# Side-chain swaps in a nanobody against human alsin

Target, human alsin (ALS2): GYIASLHELATTERRFYSKLSDIKSQILRPLLSLENLGTTTTVQLLQEVASRFSKLCYLIGQHGASLSSFLHGVKEARSLVILKHSSLFLDSYTEYCTSITNFLVMGGFQLLAKPAIDFLNKNQELLQDLSEVNDENTQLMEILNTLFFLPIRRLHNYAKVLLKLATCFEVASPEYQKLQDSSSCYECLALHLGRK

Starting nanobody, numbered sequentially along the chain: QVQLVETGGGLVQPGGSLRLSCTASGFTFTQYAMNWVRQAPGKGLEWLSGITPNGYSTWYADSVKGRFTISRDNAKNTLYLQMNSLQPDDTAVYFCAKGGKWFDYHNSPDAFDIWGQGTQVTVSS

Predicted starting complex, target first:
């Protein structure tokens, strides 16, 4: 039912937050600490990606905490703001996607200097584990692309959970319509951002 | 010797404006994200705004968004905070703080290791 679906969302959001936190701490922070990372332009574009990634990570952490508060009875209606088209949350996804797209169009990870490429190769098992790529023969560049598009893939999950929540209401009800409209918005955003 | 020096504080009436400056020395200013933080009397530290090393991207706390503007002049090793529409609850000591080589949105003032001495801003009738 409704509460069971909220528990699922809270659990998966907490897991997703943990994964993004690990990507930031184990990949982004060490990579960007290297002395010779690449050209000035390449470094600046990657820094913009990292900053927007860190904002998404923060917002997702807040969302997970809000869901947990709701499920323990301390919650107010605004704990579902992220599911009701919060402009801040959706804007942050759009900004992130733009930053990663700009980085990739300019050559992306292939333009990093040798010390950076060596770091990524040494950590290929970690990258594969974090990206959840199942094919052991997947090339490093595809693993990196999959990893940095995980936030975009999460949007589809939000859309699915919103539809599942909607099934707890009569089709003619205002609650059903609001949840279905919210789901359609997340799905539309996911399709738009994923076309890159 | 790494040093940050804030200037530009003072007494201003509600609705007024001030521009704070922070002059950096002893490190390569252009390689680091920079931040503004304040501490109101009897309160903890509040992160206000951050800016990327090249100045391209800026971030703001909700409490100051739309009223405050962060900027930097990398040629002068100087960070700025333009504060408009000041209210009495903006009264605080304002600090600049050195960040890392990229702006990490996780806005914990406790994580900054290099701070200025601060400049007092008082908003009073």
């Amino acid at each position: 039912g409704y509460i069971a679906s909220l528990h699922e969302l809270a659990t998966t959001e907490r897991r997703f937050y943990s994964k993004l936190s690990d990507i930031k701490s184990q990949i982004l922070r060490p990579l960007l600490s290297l002395e010779n990372l690449g050209t000035t332009t390449t470094v600046q574009l990657l820094q913009e990606v990292a900053s927007r990634f860190s904002k998404l990570c923060y917002l997702i952490g807040q969302h997970g905490a809000s869901l947990s508060s709701f499920l323990h009875g301390v919650k107010e209606a605004r704990s579902l703001v992220i599911l009701k088209h919060s402009s801040l949350f959706l804007d942050s996804y759009t900004e992130y996607c733009t930053s990663i797209t700009n980085f990739l169009v300019m050559g992306g990870f292939q333009l990093l200097a040798k010390p950076a490429i060596d770091f990524l190769n040494k950590n290929q098992e970690l990258l594969q584990d974090l990206s959840e790529v199942n094919d052991e023969n997947t090339q490093l560049m595809e693993i990196l692309n999959t990893l940095f598009f995980l936030p975009i893939r999460r949007l589809h999950n939000y859309a699915k959970v919103l539809l599942k929540l909607a099934t707890c209401f009569e089709v003619a009800s205002p609650e059903y319509q609001k949840l279905q409209d919210s789901s359609s918005c997340y799905e539309c955003l996911a399709l738009h951002l994923g076309r890159k | 010797q790494v040093q940050l020096v804030e200037t530009g504080g003072g007494l201003v009436q509600p609705g007024g404006s001030l521009r704070l400056s922070c002059t950096a020395s002893g490190f390569t200013f252009t390689q680091y994200a920079m931040n503004w933080v304040r501490q109101a009397p009897g309160k903890g530290l509040e992160w206000l705004s951050g800016i990327t090393p090249n100045g391209y991207s800026t971030w703001y706390a909700d409490s100051v968004k739309g009223r405050f503007t962060i900027s930097r002049d990398n040629a002068k090793n100087t960070l700025y905070l333009q504060m408009n529409s000041l209210q009495p609850d903006d009264t605080a000591v304002y600090f600049c703080a050195k960040g890392g080589k990229w702006f990490d949105y996780h806005n914990s003032p406790d994580a900054f290791d290099i701070w200025g001495q601060g400049t007092q801003v008082t908003v009073s009738s």

All structures and binding changes described here were computed, and none was measured.

Round 1. Grafting glutamate in place of Ser57, tyrosine in place of Trp102 and asparagine in place of Tyr105 onto the starting nanobody, the first parent, greatly loosened its predicted grip. Ser57, in CDR2, had hydrogen-bonded to alsin's Glu48 and Arg52, while the two CDR3 rings had covered much of the helical surface. The variant had no reliable pose, and no single swap could be blamed.

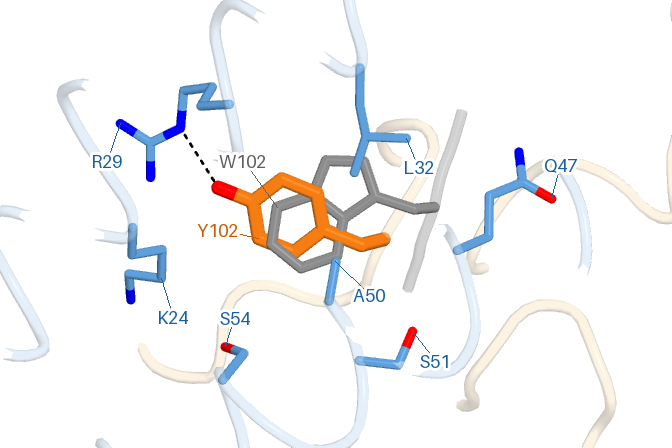
Tyrosine (orange) in place of Trp102 (gray), with alsin residues in blue, including Lys24, Leu32 and Gln47. Only one of the repeated predictions is pictured each time, with dashes for its possible hydrogen bonds; the description keeps to bonds found in a majority of the models.

Round 2. With glutamine in place of Lys101, leucine in place of Phe103 and aspartate in place of Tyr105, predicted affinity stood far below the parent's. The original residues had made backbone hydrogen bonds to alsin's Gln47, Ser51 and Ser54, respectively. Such bonds depend on loop shape, which the swaps may have disturbed, but the new pose was too uncertain to tell.

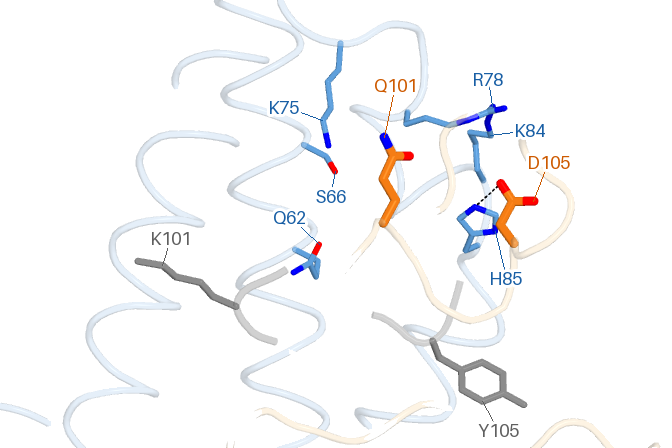
Aspartate in place of Tyr105 and glutamine in place of Lys101, with the parent overlaid on the new pose and alsin's Gln62, Lys75 and Arg78 drawn.

Round 3. The variant with threonine in place of Tyr105 was expected to bind far more weakly than the parent. The tyrosine had rested against alsin's Ser54, Lys55 and Tyr58, and without it no convincing pose emerged. Short, branched threonine probably could not cover the surface that the ring had.

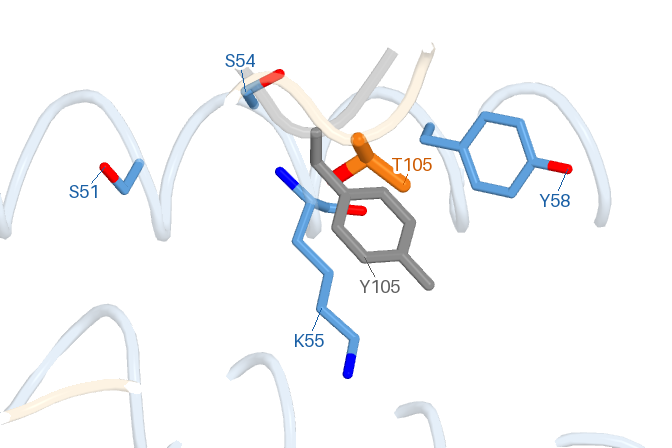
Threonine in place of Tyr105, with alsin's Ser51, Ser54, Lys55 and Tyr58.

Round 4. Putting tyrosine in place of Asn54, leucine in place of Lys101 and methionine in place of Trp102 was predicted to make binding much weaker. The nanobody moved elsewhere on alsin: its Tyr54 met the target's Gln177, Gln180 and Asp181, its Leu101 met the target's Cys185, and its Met102 found no lasting partner. The move suggested that the swaps together had spoiled the original fit.

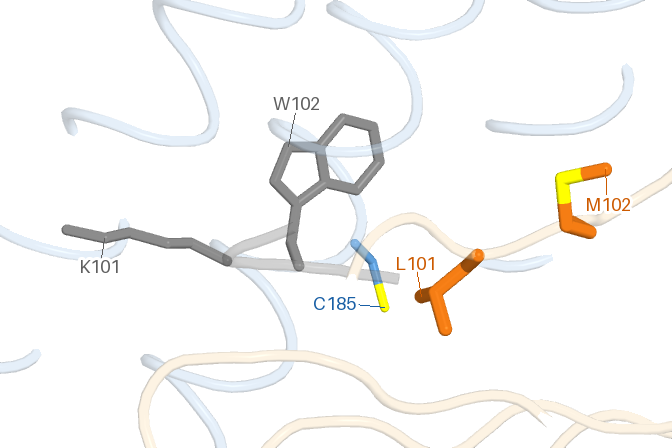
Methionine in place of Trp102 and leucine in place of Lys101, with the parent overlaid on the new pose and alsin's Cys185 drawn.

Round 5. Grafting arginine in place of Tyr105 onto the parent sharply loosened its modelled grip and left no trustworthy pose. Arginine has the reach that threonine lacks, but would bring positive charge near alsin's Lys55. Both single swaps hinted that this spot suited a neutral aromatic ring. The starting nanobody remained the parent.

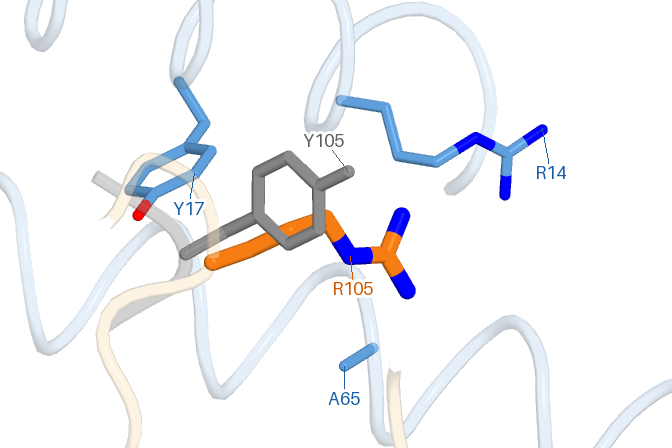
Arginine in place of Tyr105, with the parent overlaid on the new pose and alsin's Arg14, Tyr17 and Ala65 drawn.

Round 6. With tyrosine in place of Trp59, arginine in place of Lys101 and tyrosine in place of Trp102, computed affinity stood slightly above the parent's. Arg101 kept the backbone bond to alsin's Gln47 and added hydrogen bonds to the main chain of alsin's Leu32 and Leu34, a task suited to arginine's several donors. Tyr102 covered less than tryptophan had, touching the target's Arg29, Leu32 and Ala50, while packing at position 59 shifted from the target's Ser51 and Arg52 to Lys55. All three swaps were carried forward, their separate effects unknown.

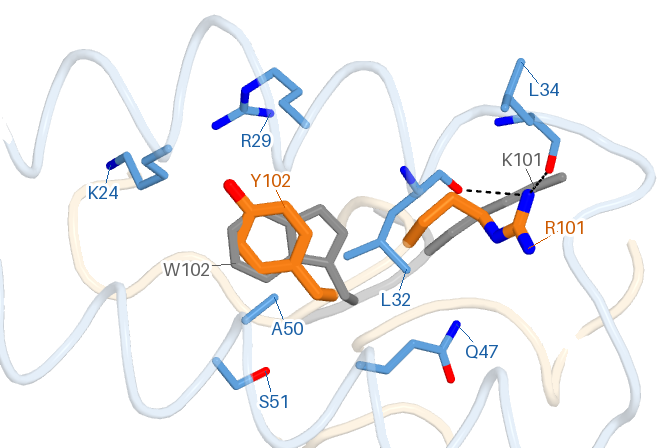
Tyrosine in place of Trp102 and arginine in place of Lys101, with alsin's Arg29, Leu32, Leu34 and Gln47.

Round 7. The variant with lysine in place of Arg101, tryptophan in place of Tyr102 and asparagine in place of Asp104 was expected to bind far more weakly than the new parent. It could not be placed reliably. Two swaps merely restored starting residues, so suspicion fell on losing Asp104, whose salt bridges to alsin's Lys24 and Arg29 a neutral amide cannot form. That swap was never tested alone, however.

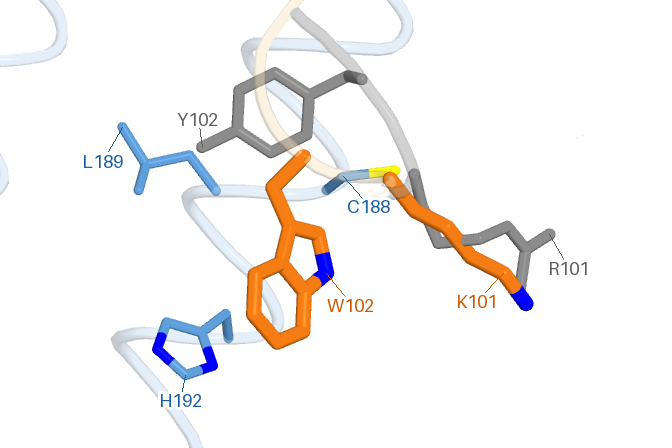
Tryptophan in place of Tyr102 and lysine in place of Arg101, with the parent overlaid on the new pose and alsin's Cys188, Leu189 and His192 drawn.

Round 8. Putting lysine in place of Asn54 was predicted to make binding much weaker. Asparagine had touched alsin's Gln44 and Glu48, whereas lysine hydrogen-bonded to Gln44 but lost Glu48, despite their opposite charges. The nanobody's Arg101 also lost alsin's Leu32, and its Tyr102 lost alsin's Arg29, so the long side chain may have nudged the whole interface. The swap was dropped.

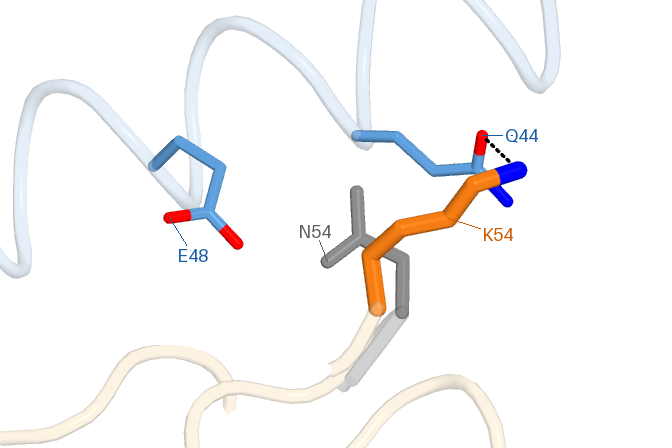
Lysine in place of Asn54, with alsin's Gln44 and Glu48.

Round 9. Grafting serine in place of Asn54 and aspartate in place of Asn107 onto the parent improved its predicted grip. The small serine stayed against alsin's Gln44 and hydrogen-bonded to Glu48. Position 107, previously without a steady partner, gained a salt bridge to alsin's Arg29. Either swap or both could have helped, and both entered the parent.

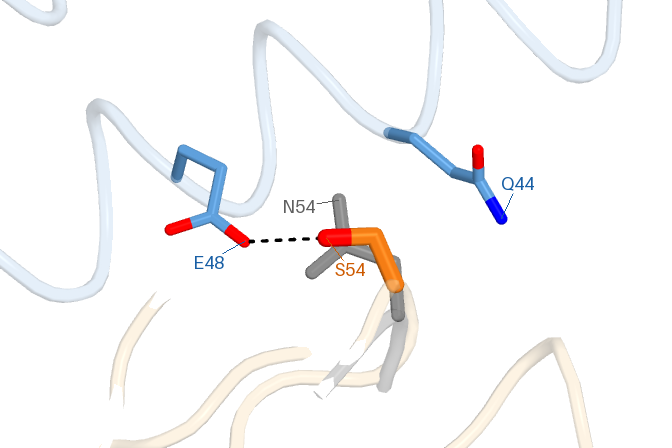
Serine in place of Asn54, with alsin's Gln44 and Glu48.

Round 10. With tyrosine in place of His106, modelled affinity stood about level with the parent's. Histidine had hydrogen-bonded to alsin's Lys24 and leaned on Cys57 and Tyr58. Tyrosine touched all three, trading the Lys24 bond for bonds to alsin's Tyr17 and the backbone of Cys57 and Tyr58, while the nanobody's Gln31 lost its bond to alsin's Gln47. Gains and losses perhaps cancelled, and histidine stayed.

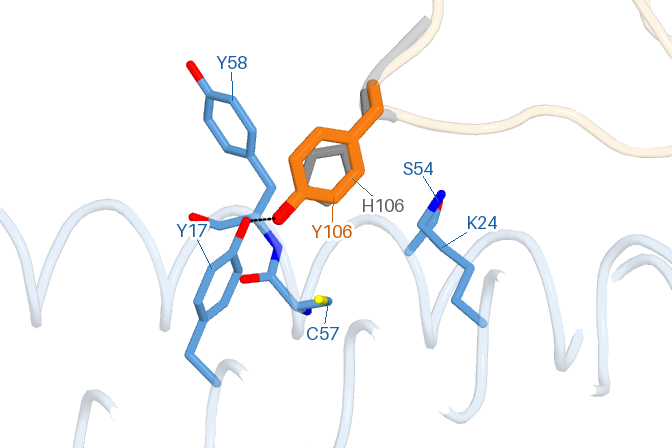
Tyrosine in place of His106, with alsin's Tyr17, Lys24, Cys57 and Tyr58.

Round 11. The variant with serine in place of Pro53 was expected to bind about as tightly as the parent. A hydrogen bond to alsin's Gln47 replaced proline's packing there, and the nanobody's His106 lost its bond to alsin's Lys24. The trade appeared even, and proline was retained.

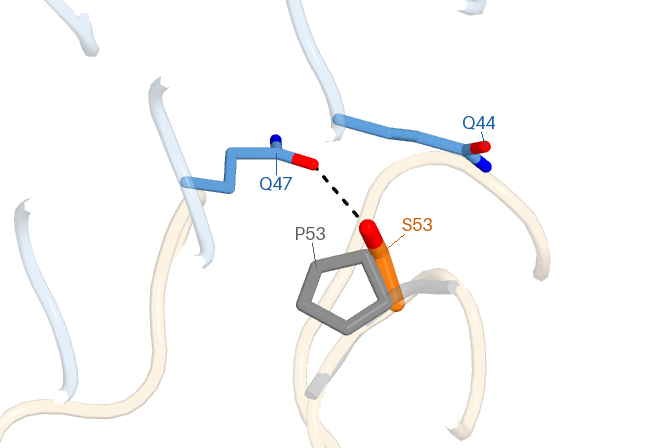
Serine in place of Pro53, with alsin's Gln44 and Gln47.

Round 12. Putting phenylalanine in place of His106 was predicted to make binding tighter. The new ring gave up the hydrogen bond to alsin's Lys24 but nestled against the target's Tyr17, Lys24, Cys57 and Tyr58. Broader contact may have helped, although tyrosine had reached the same residues without a gain. This variant became the parent.

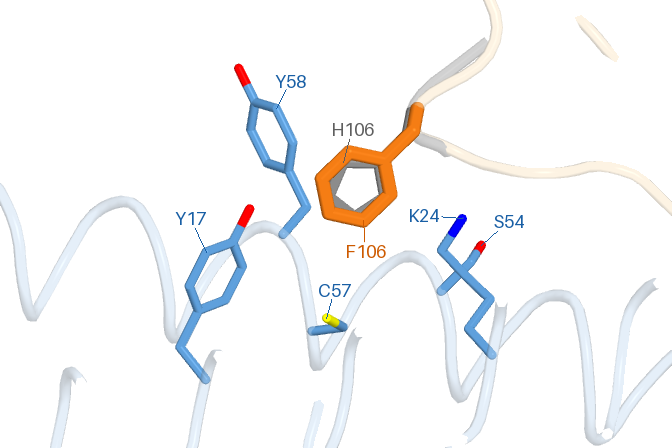
Phenylalanine in place of His106, with alsin's Tyr17, Lys24, Cys57 and Tyr58.

Round 13. Grafting glutamine in place of Phe106 onto the parent left its computed grip about unchanged. Glutamine still lay against alsin's Cys57 and Tyr58 and hydrogen-bonded to Tyr17 and Lys24, while the nanobody's Gln31 and Tyr59 lost hydrogen bonds. A ring thus seemed dispensable, and contacts alone did not explain the ranking at this position. Phenylalanine stayed.

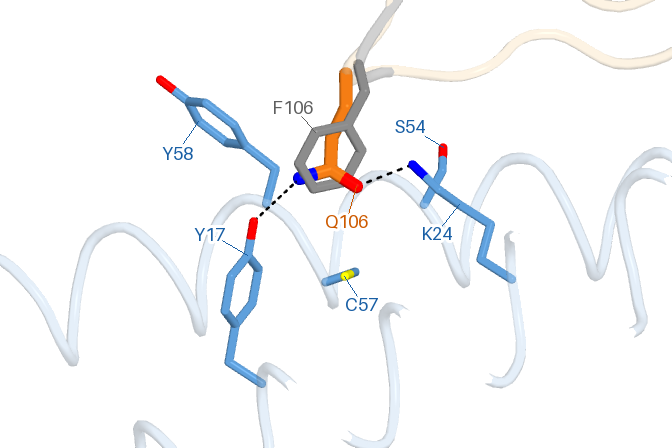
Glutamine in place of Phe106, with alsin's Tyr17, Lys24, Cys57 and Tyr58.

Round 14. With asparagine in place of Tyr56, predicted affinity stood roughly level with the parent's. The ring had lain against alsin's Glu48, which asparagine only grazed. The nanobody's Tyr59 lost a hydrogen bond, but its Arg101 and Phe103 gained others, possibly compensating. The swap was not kept.

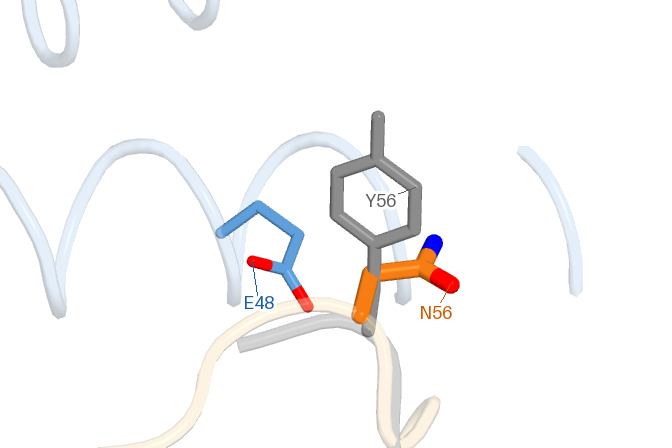
Asparagine in place of Tyr56, with alsin's Glu48.

The best design was that of round 12, which carried Ser54, Tyr59, Arg101, Tyr102, Phe106 and Asp107. Its interface was confidently modelled, and it was predicted to bind far better than the start.

Final sequence: QVQLVETGGGLVQPGGSLRLSCTASGFTFTQYAMNWVRQAPGKGLEWLSGITPSGYSTYYADSVKGRFTISRDNAKNTLYLQMNSLQPDDTAVYFCAKGGRYFDYFDSPDAFDIWGQGTQVTVSS

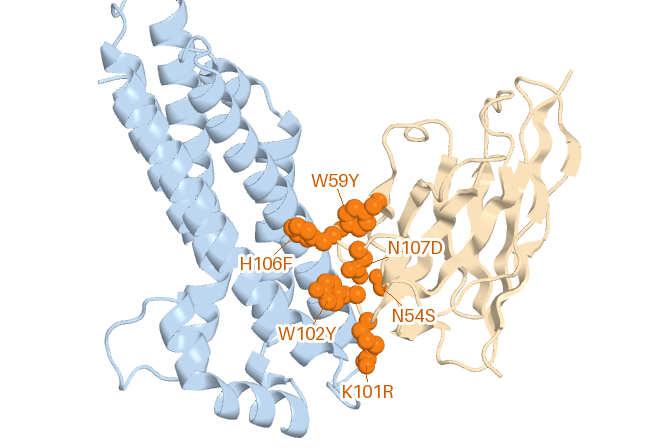
The final complex, with alsin pale blue, the nanobody pale orange and side chains that differ from the start as orange spheres.

The predictions favored a CDR3 combining packing with complementary charge. Tyrosine at 105, against alsin's Ser54, Lys55 and Tyr58, had the clearest support, and phenylalanine suited 106, with glutamine comparable. Evidence from combined swaps supported aspartates at 104 and 107 facing the target's basic Lys24 and Arg29 patch, arginine at 101 reaching its backbone, and a ring at 102 against its Leu32. In CDR2, the preferred design offered small polar residues at 54 and 57 to alsin's Glu48, while 53 and 56 tolerated the swaps tried. The predictions argued against threonine or arginine at binder position 105, lysine at 54 and, less certainly, removing the charge at 104.